Editing a minibinder against a bacterial lysozyme

The target is lysozyme from Pseudomonadota: MYQMLSERGFSLIKQFEGLRLSSYRDSAGVWTIGYGHTADARAGQTISELTALTLLQADVMECEERLRAIVEVPLTQGQFDALVSFLFNVGPGKPGVKSGLQYLKSGSPSTLLALLNAGRYQEAAAQFPLWVYAGSQRLPGLVRRRTEEQRLFLSVTQHVA

The starting minibinder is: MFEDFTPEERRTARRMRRLYRRARREHPGLTPAEFFLAAAQRAEERGVDPEFYLRMQRAVAAE

The predicted pose of the binder on its target:
Amino acid sequence: MYQMLSERGFSLIKQFEGLRLSSYRDSAGVWTIGYGHTADARAGQTISELTALTLLQADVMECEERLRAIVEVPLTQGQFDALVSFLFNVGPGKPGVKSGLQYLKSGSPSTLLALLNAGRYQEAAAQFPLWVYAGSQRLPGLVRRRTEEQRLFLSVTQHVA
Amino acid sequence: MFEDFTPEERRTARRMRRLYRRARREHPGLTPAEFFLAAAQRAEERGVDPEFYLRMQRAVAAE
Repeated sequence: MYQMLSERGFSLIKQFEGLRLSSYRDSAGVWTIGYGHTADARAGQTISELTALTLLQADVMECEERLRAIVEVPLTQGQFDALVSFLFNVGPGKPGVKSGLQYLKSGSPSTLLALLNAGRYQEAAAQFPLWVYAGSQRLPGLVRRRTEEQRLFLSVTQHVA
Repeated sequence: MFEDFTPEERRTARRMRRLYRRARREHPGLTPAEFFLAAAQRAEERGVDPEFYLRMQRAVAAE
């Protein structure tokens, strides 16, 4: 049986992404709609709340599948939820282009992922607060999000889904 | 995962799963997301609870 994002995990992502039923440009100029959905988003687009939730589910499912493929150690539900939220926001990364959870620009795994896969959970958790930049700018919104994701990752025992 | 379904919700989720499986037989590449995107406008018109709509999709995707 494979892990899926819990209700708490969905609530966390909804909290930080927010709901926009009309498309807008995010801080990086990327067209965005719904709960942080960027694929296929375009100017002048309007969607229903049910459509926004469907796009959220599809984007979450993509993150879940990637985590199952790249994480090599057991996760509590809280750890899984935190990593989905992190991956949803930060992305997997792309060698030569941008850093994320799976790949740094260098092509190496992120330090967070490497520590996690070595079974060093507390040290992996300490990596969340480092992911607070957009370009050279430290964003208070990202600081808050990483803090909550770290707290969730470190939370007390959770039932395995 | 969504073990909190009421009996009515479970019946609805099972019906939607059957409809999805039928649609997939006609369109083998159809994803749950595509199916529920196509259904979203009608569900909105019928006042389907948003949280139930999400939970239903999660149940179908878990198959």

All structures and outcomes here are computed predictions, and none comes from an experiment.

What happens with A43V, at an alanine in the binder's second helix that only grazes target Leu50?

Result: Predicted affinity is lower, so the starting design remains the baseline. The mutant cannot be placed reliably on the target. There may be little room here for a side chain larger than alanine's.

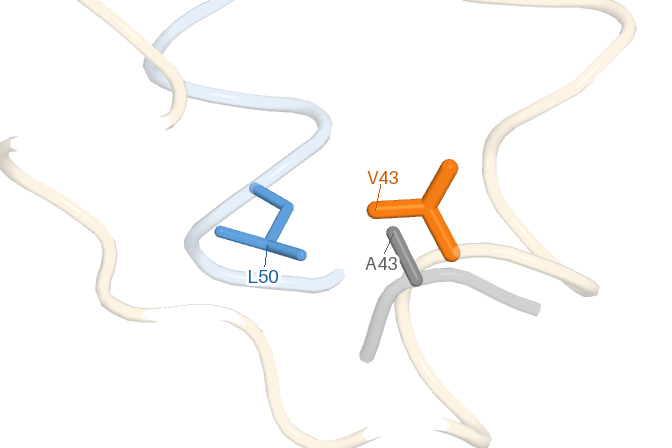
A43V beside target Leu50, with the old side chain gray, the new one orange and target residues blue. These views use one predicted model apiece and draw its polar contacts as dashes; a bond that most other predictions lack is treated as absent in the text.

How does Q57H fare, given that binder Gln57, in the third helix, rests against target Thr54 and hydrogen-bonds to it?

Result: The edit is predicted to be very harmful and is dropped. No dependable binding arrangement emerges. Histidine can also form hydrogen bonds, but its ring probably cannot match the reach and geometry of glutamine's amide.

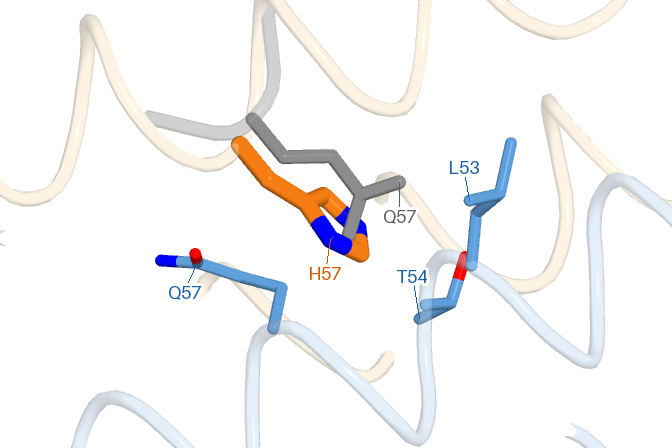
Q57H laid onto the baseline's pose, near target Leu53, Thr54 and Gln57.

Binder Arg58, in the third helix, lies against target Met4, Phe10 and Gln57, hydrogen-bonds to that glutamine and forms a salt bridge with target Glu64. What does R58Y do?

Result: It lowers predicted affinity and is set aside. The mutant's placement is uncertain. Tyrosine offers a nonpolar surface but no positive charge, so losing the pairing with Glu64 is a plausible contributor.

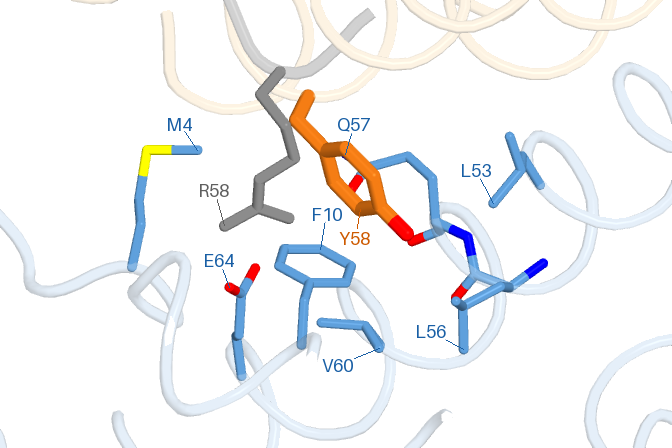
R58Y overlaid on the baseline's pose, among target residues including Met4, Phe10, Gln57 and Glu64.

What about A62Q, where the binder's third helix meets target Met4?

Result: This edit is predicted to be harmless, but it brings no gain and is not kept. Gln62 contacts Met4 as the alanine does, which suggests that the end of this helix has room for a longer side chain.

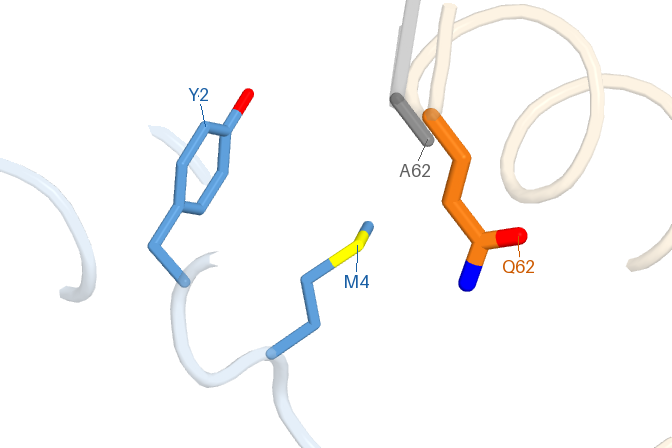
A62Q with target Tyr2 and Met4.

Phe2, in the binder's opening loop, just brushes target Glu7. What follows from F2S?

Result: Predicted affinity is higher, and the mutant becomes the baseline. Ser2 makes no lasting target contact. Elsewhere, binder Leu54 now meets target Leu53, while binder Glu51 comes near the like-charged target Glu49. Removing the bulky ring may let the third helix settle into better nonpolar packing.

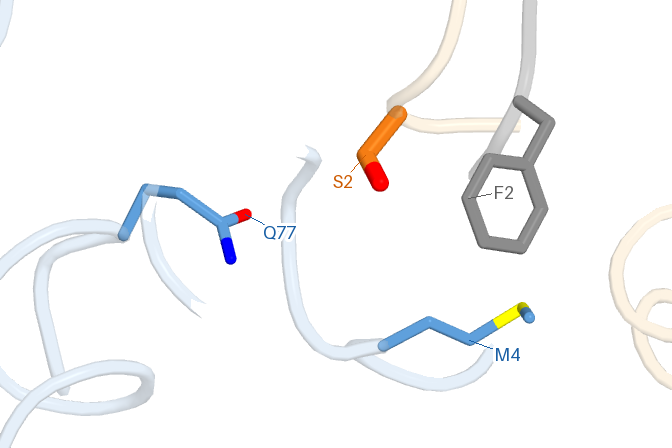
F2S with the old binder laid onto the new pose, showing target Met4 and Gln77.

How does the binder respond to Q57R, which replaces the third-helix glutamine that touches and hydrogen-bonds to target Thr54?

Result: Predicted affinity is much lower, and the glutamine stays. No trustworthy pose is found for the mutant. Arginine is longer, charged and unable to accept a hydrogen bond through its side chain, so it may be a poor fit where an amide sits well.

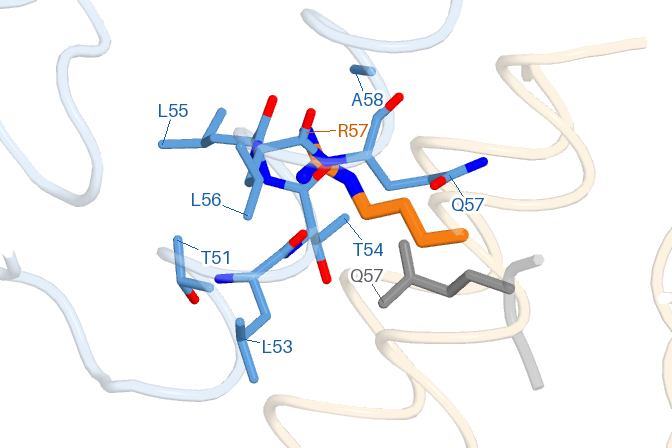
Q57R laid onto the baseline's pose, facing target residues including Leu53, Thr54 and Gln57.

And if the same binder glutamine, with its hydrogen bond to target Thr54, becomes tryptophan in Q57W?

Result: This too is predicted to be very harmful and is discarded, with no reliable placement to inspect. Since histidine, arginine and tryptophan all fare badly, the site seems to favor glutamine's slim shape and hydrogen-bonding pattern.

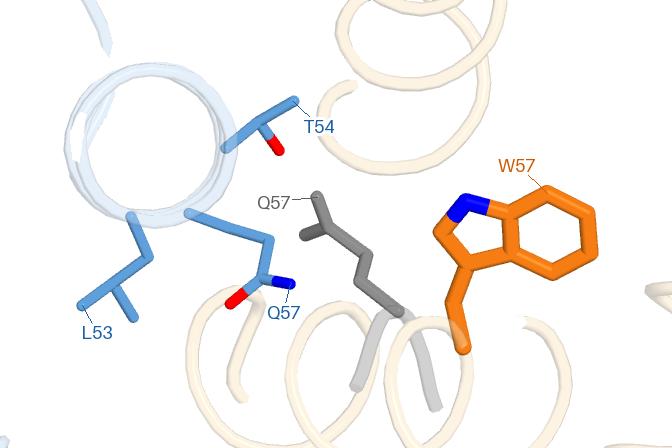
Q57W overlaid on the baseline's pose, with target Leu53, Thr54 and Gln57.

Glu3, in the binder's opening loop, lies against target Glu7, putting like charges close together. What comes of reversing its charge with E3R?

Result: Predicted affinity is about the same, and the baseline keeps Glu3. Arg3 holds no steady contact with the target, so no salt bridge replaces the repulsion. Charges on a mobile loop may be too well screened by water to matter much.

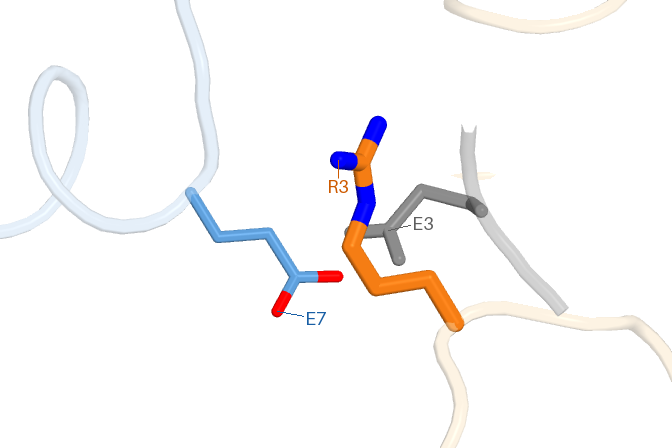
E3R near target Glu7, with the old binder laid onto the new pose.

What is the effect of F36R, at a phenylalanine in the binder's second helix that makes only glancing contact with target Thr54?

Result: The edit is predicted to be very harmful and is not adopted. The mutant has no well-defined pose. So slight a contact hardly explains the loss; the ring may support the binder's own helix packing, where a charge would be costly to bury.

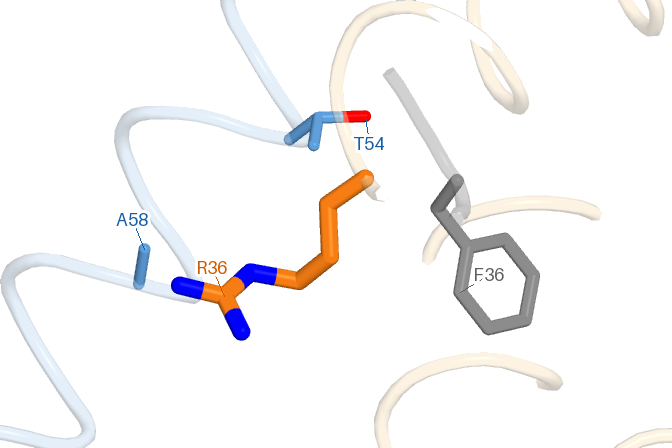
F36R with target Thr54 and Ala58.

Ala43, in the binder's second helix, is only just in reach of target Leu50. How does A43R turn out?

Result: Predicted affinity is far lower, so alanine remains. The mutant cannot be positioned with any certainty. Taken with A43V, this suggests a tight space that suits a small residue, though whether the crowding is within the binder or against the target is unclear.

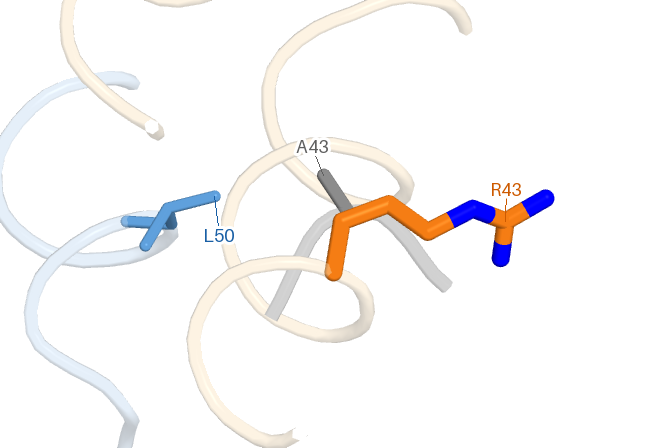
A43R laid onto the baseline's pose beside target Leu50.

What does E44D do, shortening a side chain in the binder's second helix that hydrogen-bonds to target Ser48?

Result: It is predicted to be harmless, with no advantage, and the baseline is unchanged. Asp44 rests against target Ser48 and Leu50 without the hydrogen bond. That bond may be worth little, or the new packing may make up for it.

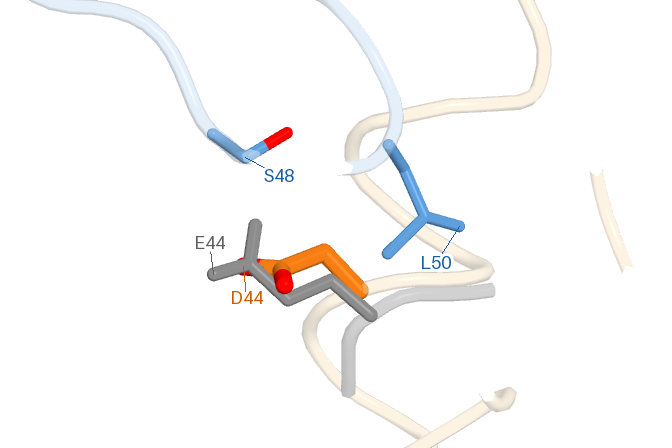
E44D with target Ser48 and Leu50.

Asp4 sits in the binder's opening loop with no consistent target contact. What happens with D4L?

Result: Predicted affinity hardly moves, and the edit is left behind. Leu4 also stays clear of the target. A nonpolar side chain presumably adds little when it has no partner surface to cover.

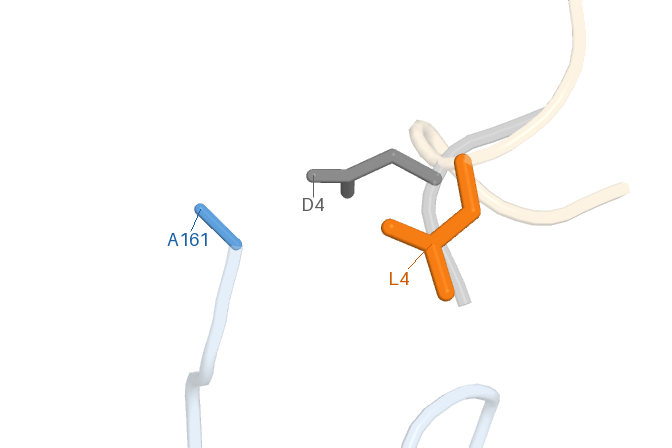
D4L with target Ala161.

Thr12 sits in the binder's first helix, also with no consistent target contact. What happens with T12A?

Result: The edit is predicted to be very helpful, and it joins F2S in the baseline. Ala12 does not engage the target either, so contacts do not explain the gain. Alanine favors helices more than the beta-branched threonine does, and it may steady the binder's fold.

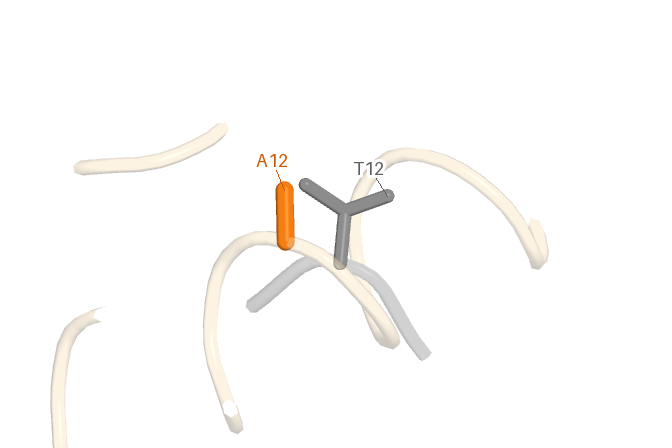
T12A, with no target residue near enough to be drawn.

Binder Leu37, in the second helix, lies against target Thr54 and Leu55, while binder Leu54, in the third, lies against target Phe10 and Leu53. How do L37V and L54F fare together?

Result: Predicted affinity is much lower, and both leucines stay. Val37 retains target Leu55 but not Thr54, Phe54 keeps the leucine's partners, and binder Glu44 loses touch with target Leu50. Valine may be too short or phenylalanine too bulky, but the paired test cannot separate them.

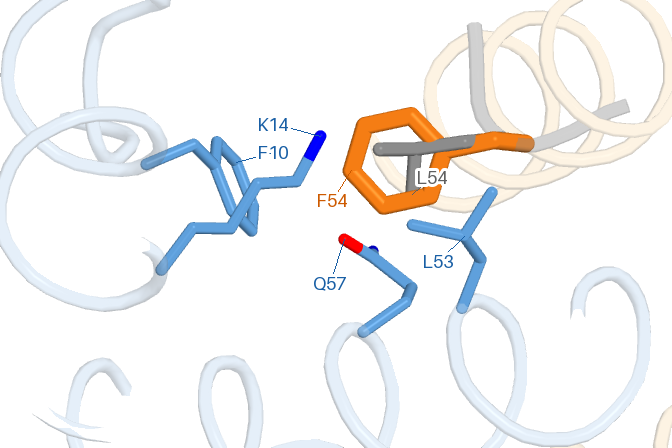
L54F among target Phe10, Lys14, Leu53 and Gln57.

Binder Ala23, in the first helix, has no regular target contact, while binder Tyr53, in the third, rests on target Leu50. How do A23S and Y53F fare together?

Result: The pair is predicted to be helpful, and both edits enter the baseline. Ser23 stays off the target, Phe53 only skims target Thr54, and the binder shifts. Binder Tyr20 now meets target Met61, binder Pro32 meets target Glu62, and binder Glu34 approaches the like-charged target Asp40. In exchange, binder Leu37, Glu44 and Pro50 lose their contacts with target Thr54, Leu50 and Glu49, respectively. Bringing the first helix into the interface may account for the gain, though neither edit can be credited alone.

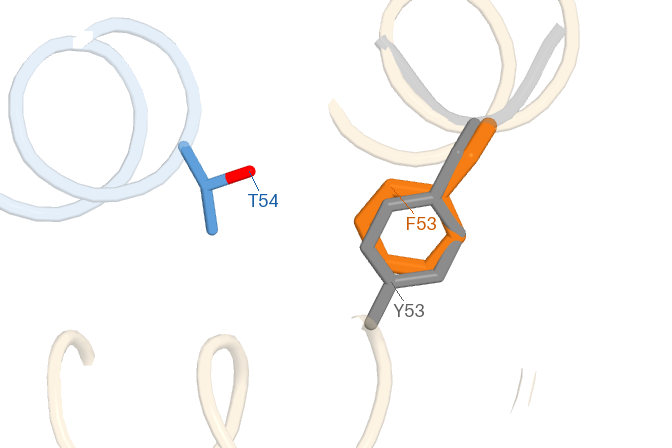
Y53F near target Thr54, with the old binder laid onto the new pose.

In the binder's third helix, Arg58 now lies against target Met4, Phe10 and Gln57, hydrogen-bonds to the backbone of target Leu5 and forms a salt bridge with target Glu64. What does R58L do?

Result: Predicted affinity falls sharply, and the edit is rejected. Leu58 reaches only Phe10, and the pose shifts. Binder Leu37 and Ala40 gain contact with target Thr54 and Leu50, respectively, and binder Glu44 hydrogen-bonds to target Ser48. Meanwhile binder Tyr20, Pro32 and Glu34 leave target Met61, Glu62 and Asp40. Leucine seems to supply some of arginine's packing but none of its polar anchoring.

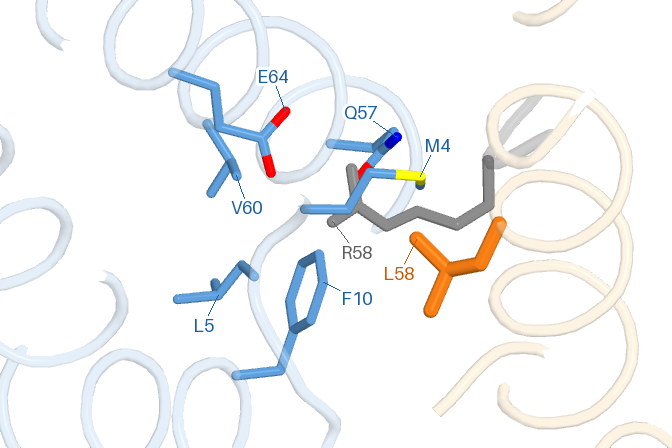
R58L with target Met4, Leu5, Phe10, Gln57, Val60 and Glu64.

What of R58K, which keeps a positive charge where binder Arg58 bonds to target Glu64 and the target's Leu5 backbone?

Result: It is predicted to be very harmful, so arginine stays. Lys58 has no stable target contact, and the binder takes a different pose. Charge alone appears insufficient: arginine's flat guanidinium group can bridge separate acceptors while packing against neighbors, which lysine's compact tip does less well.

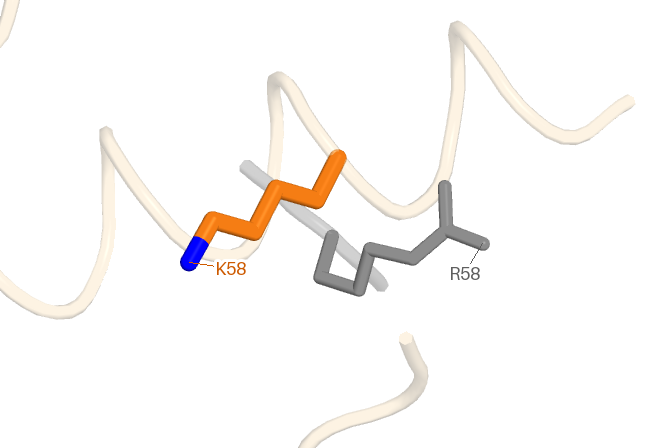
R58K with the old binder laid onto the new pose and no target residue close enough to draw.

In the binder's first helix, Tyr20 rests on target Met61 and hydrogen-bonds to target Glu65, while Arg21 has no steady target partner. What follows from Y20N with R21F?

Result: Predicted affinity is far lower, and neither edit is kept. Neither Asn20 nor Phe21 holds a target contact, and the binder sits differently. Losing tyrosine's ring and hydroxyl is a likely cause, but an effect of R21F cannot be excluded.

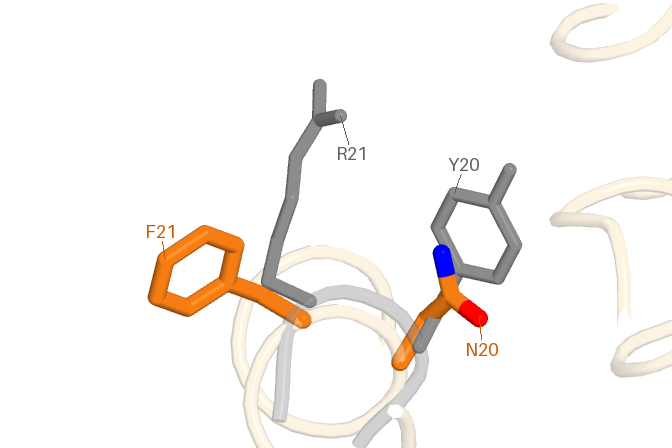
Y20N and R21F with the old binder laid onto the new pose and no target residue close enough to draw.

How does R58F turn out, placing a plain aromatic ring where binder Arg58 touches target Met4, Phe10 and Gln57 and bonds to target Leu5 and Glu64?

Result: The edit is predicted to be very harmful and is dropped. No credible pose emerges. Phenylalanine's side chain can form neither the salt bridge nor the hydrogen bond, and together with tyrosine, leucine and lysine it suggests that this site needs arginine's combination of shape and charge.

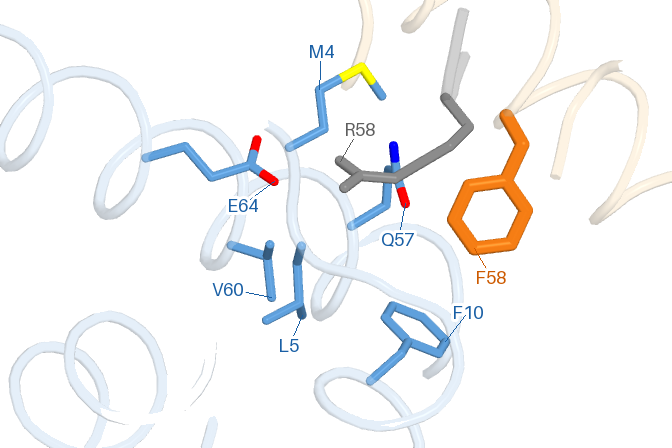
R58F with target Met4, Leu5, Phe10, Gln57, Val60 and Glu64.

The best design overall carries F2S, T12A, A23S and Y53F, with a confidently modelled interface and much higher predicted affinity than the start: MSEDFTPEERRAARRMRRLYRRSRREHPGLTPAEFFLAAAQRAEERGVDPEFFLRMQRAVAAE

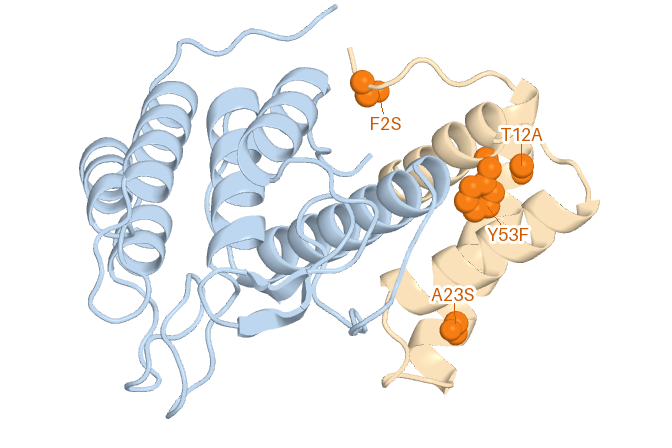
The whole final complex, with the target pale blue, the binder pale orange and the side chains that differ from the start as orange spheres.

What does this target want from a binder? The predictions favor a pair of anchors in the binder's third helix. One is arginine at position 58, which lies against target Met4, Phe10 and Gln57 while bonding to the target's Leu5 backbone and Glu64. The other is glutamine at position 57, which hydrogen-bonds to the target's Thr54 backbone and Gln57. Every replacement tried at either position lowers predicted affinity, even lysine for arginine.

Around these anchors, the favored design offers nonpolar surfaces. Binder Pro50 and Leu54 cover target Leu50, with Leu54 also reaching target Leu53; binder Leu37 meets target Leu55; and binder Tyr20, Phe36 and Ala61 gather around target Met61. Target Glu65 takes a hydrogen bond from binder Tyr20 and a salt bridge from binder Arg24. Of these, only Phe36 is edited alone, so the separate contributions are less certain.

Away from the main contacts, the predictions favor serine at binder position 2, alanine at position 12, and Ser23 together with Phe53. They are indifferent to the edits tried at binder positions 3, 4, 44 and 62. They argue against enlarging Ala43, putting arginine in place of Phe36, and the pairs L37V with L54F and Y20N with R21F. Above all, they favor leaving binder Gln57 and Arg58 intact and seeking gains in the scaffold that presents them.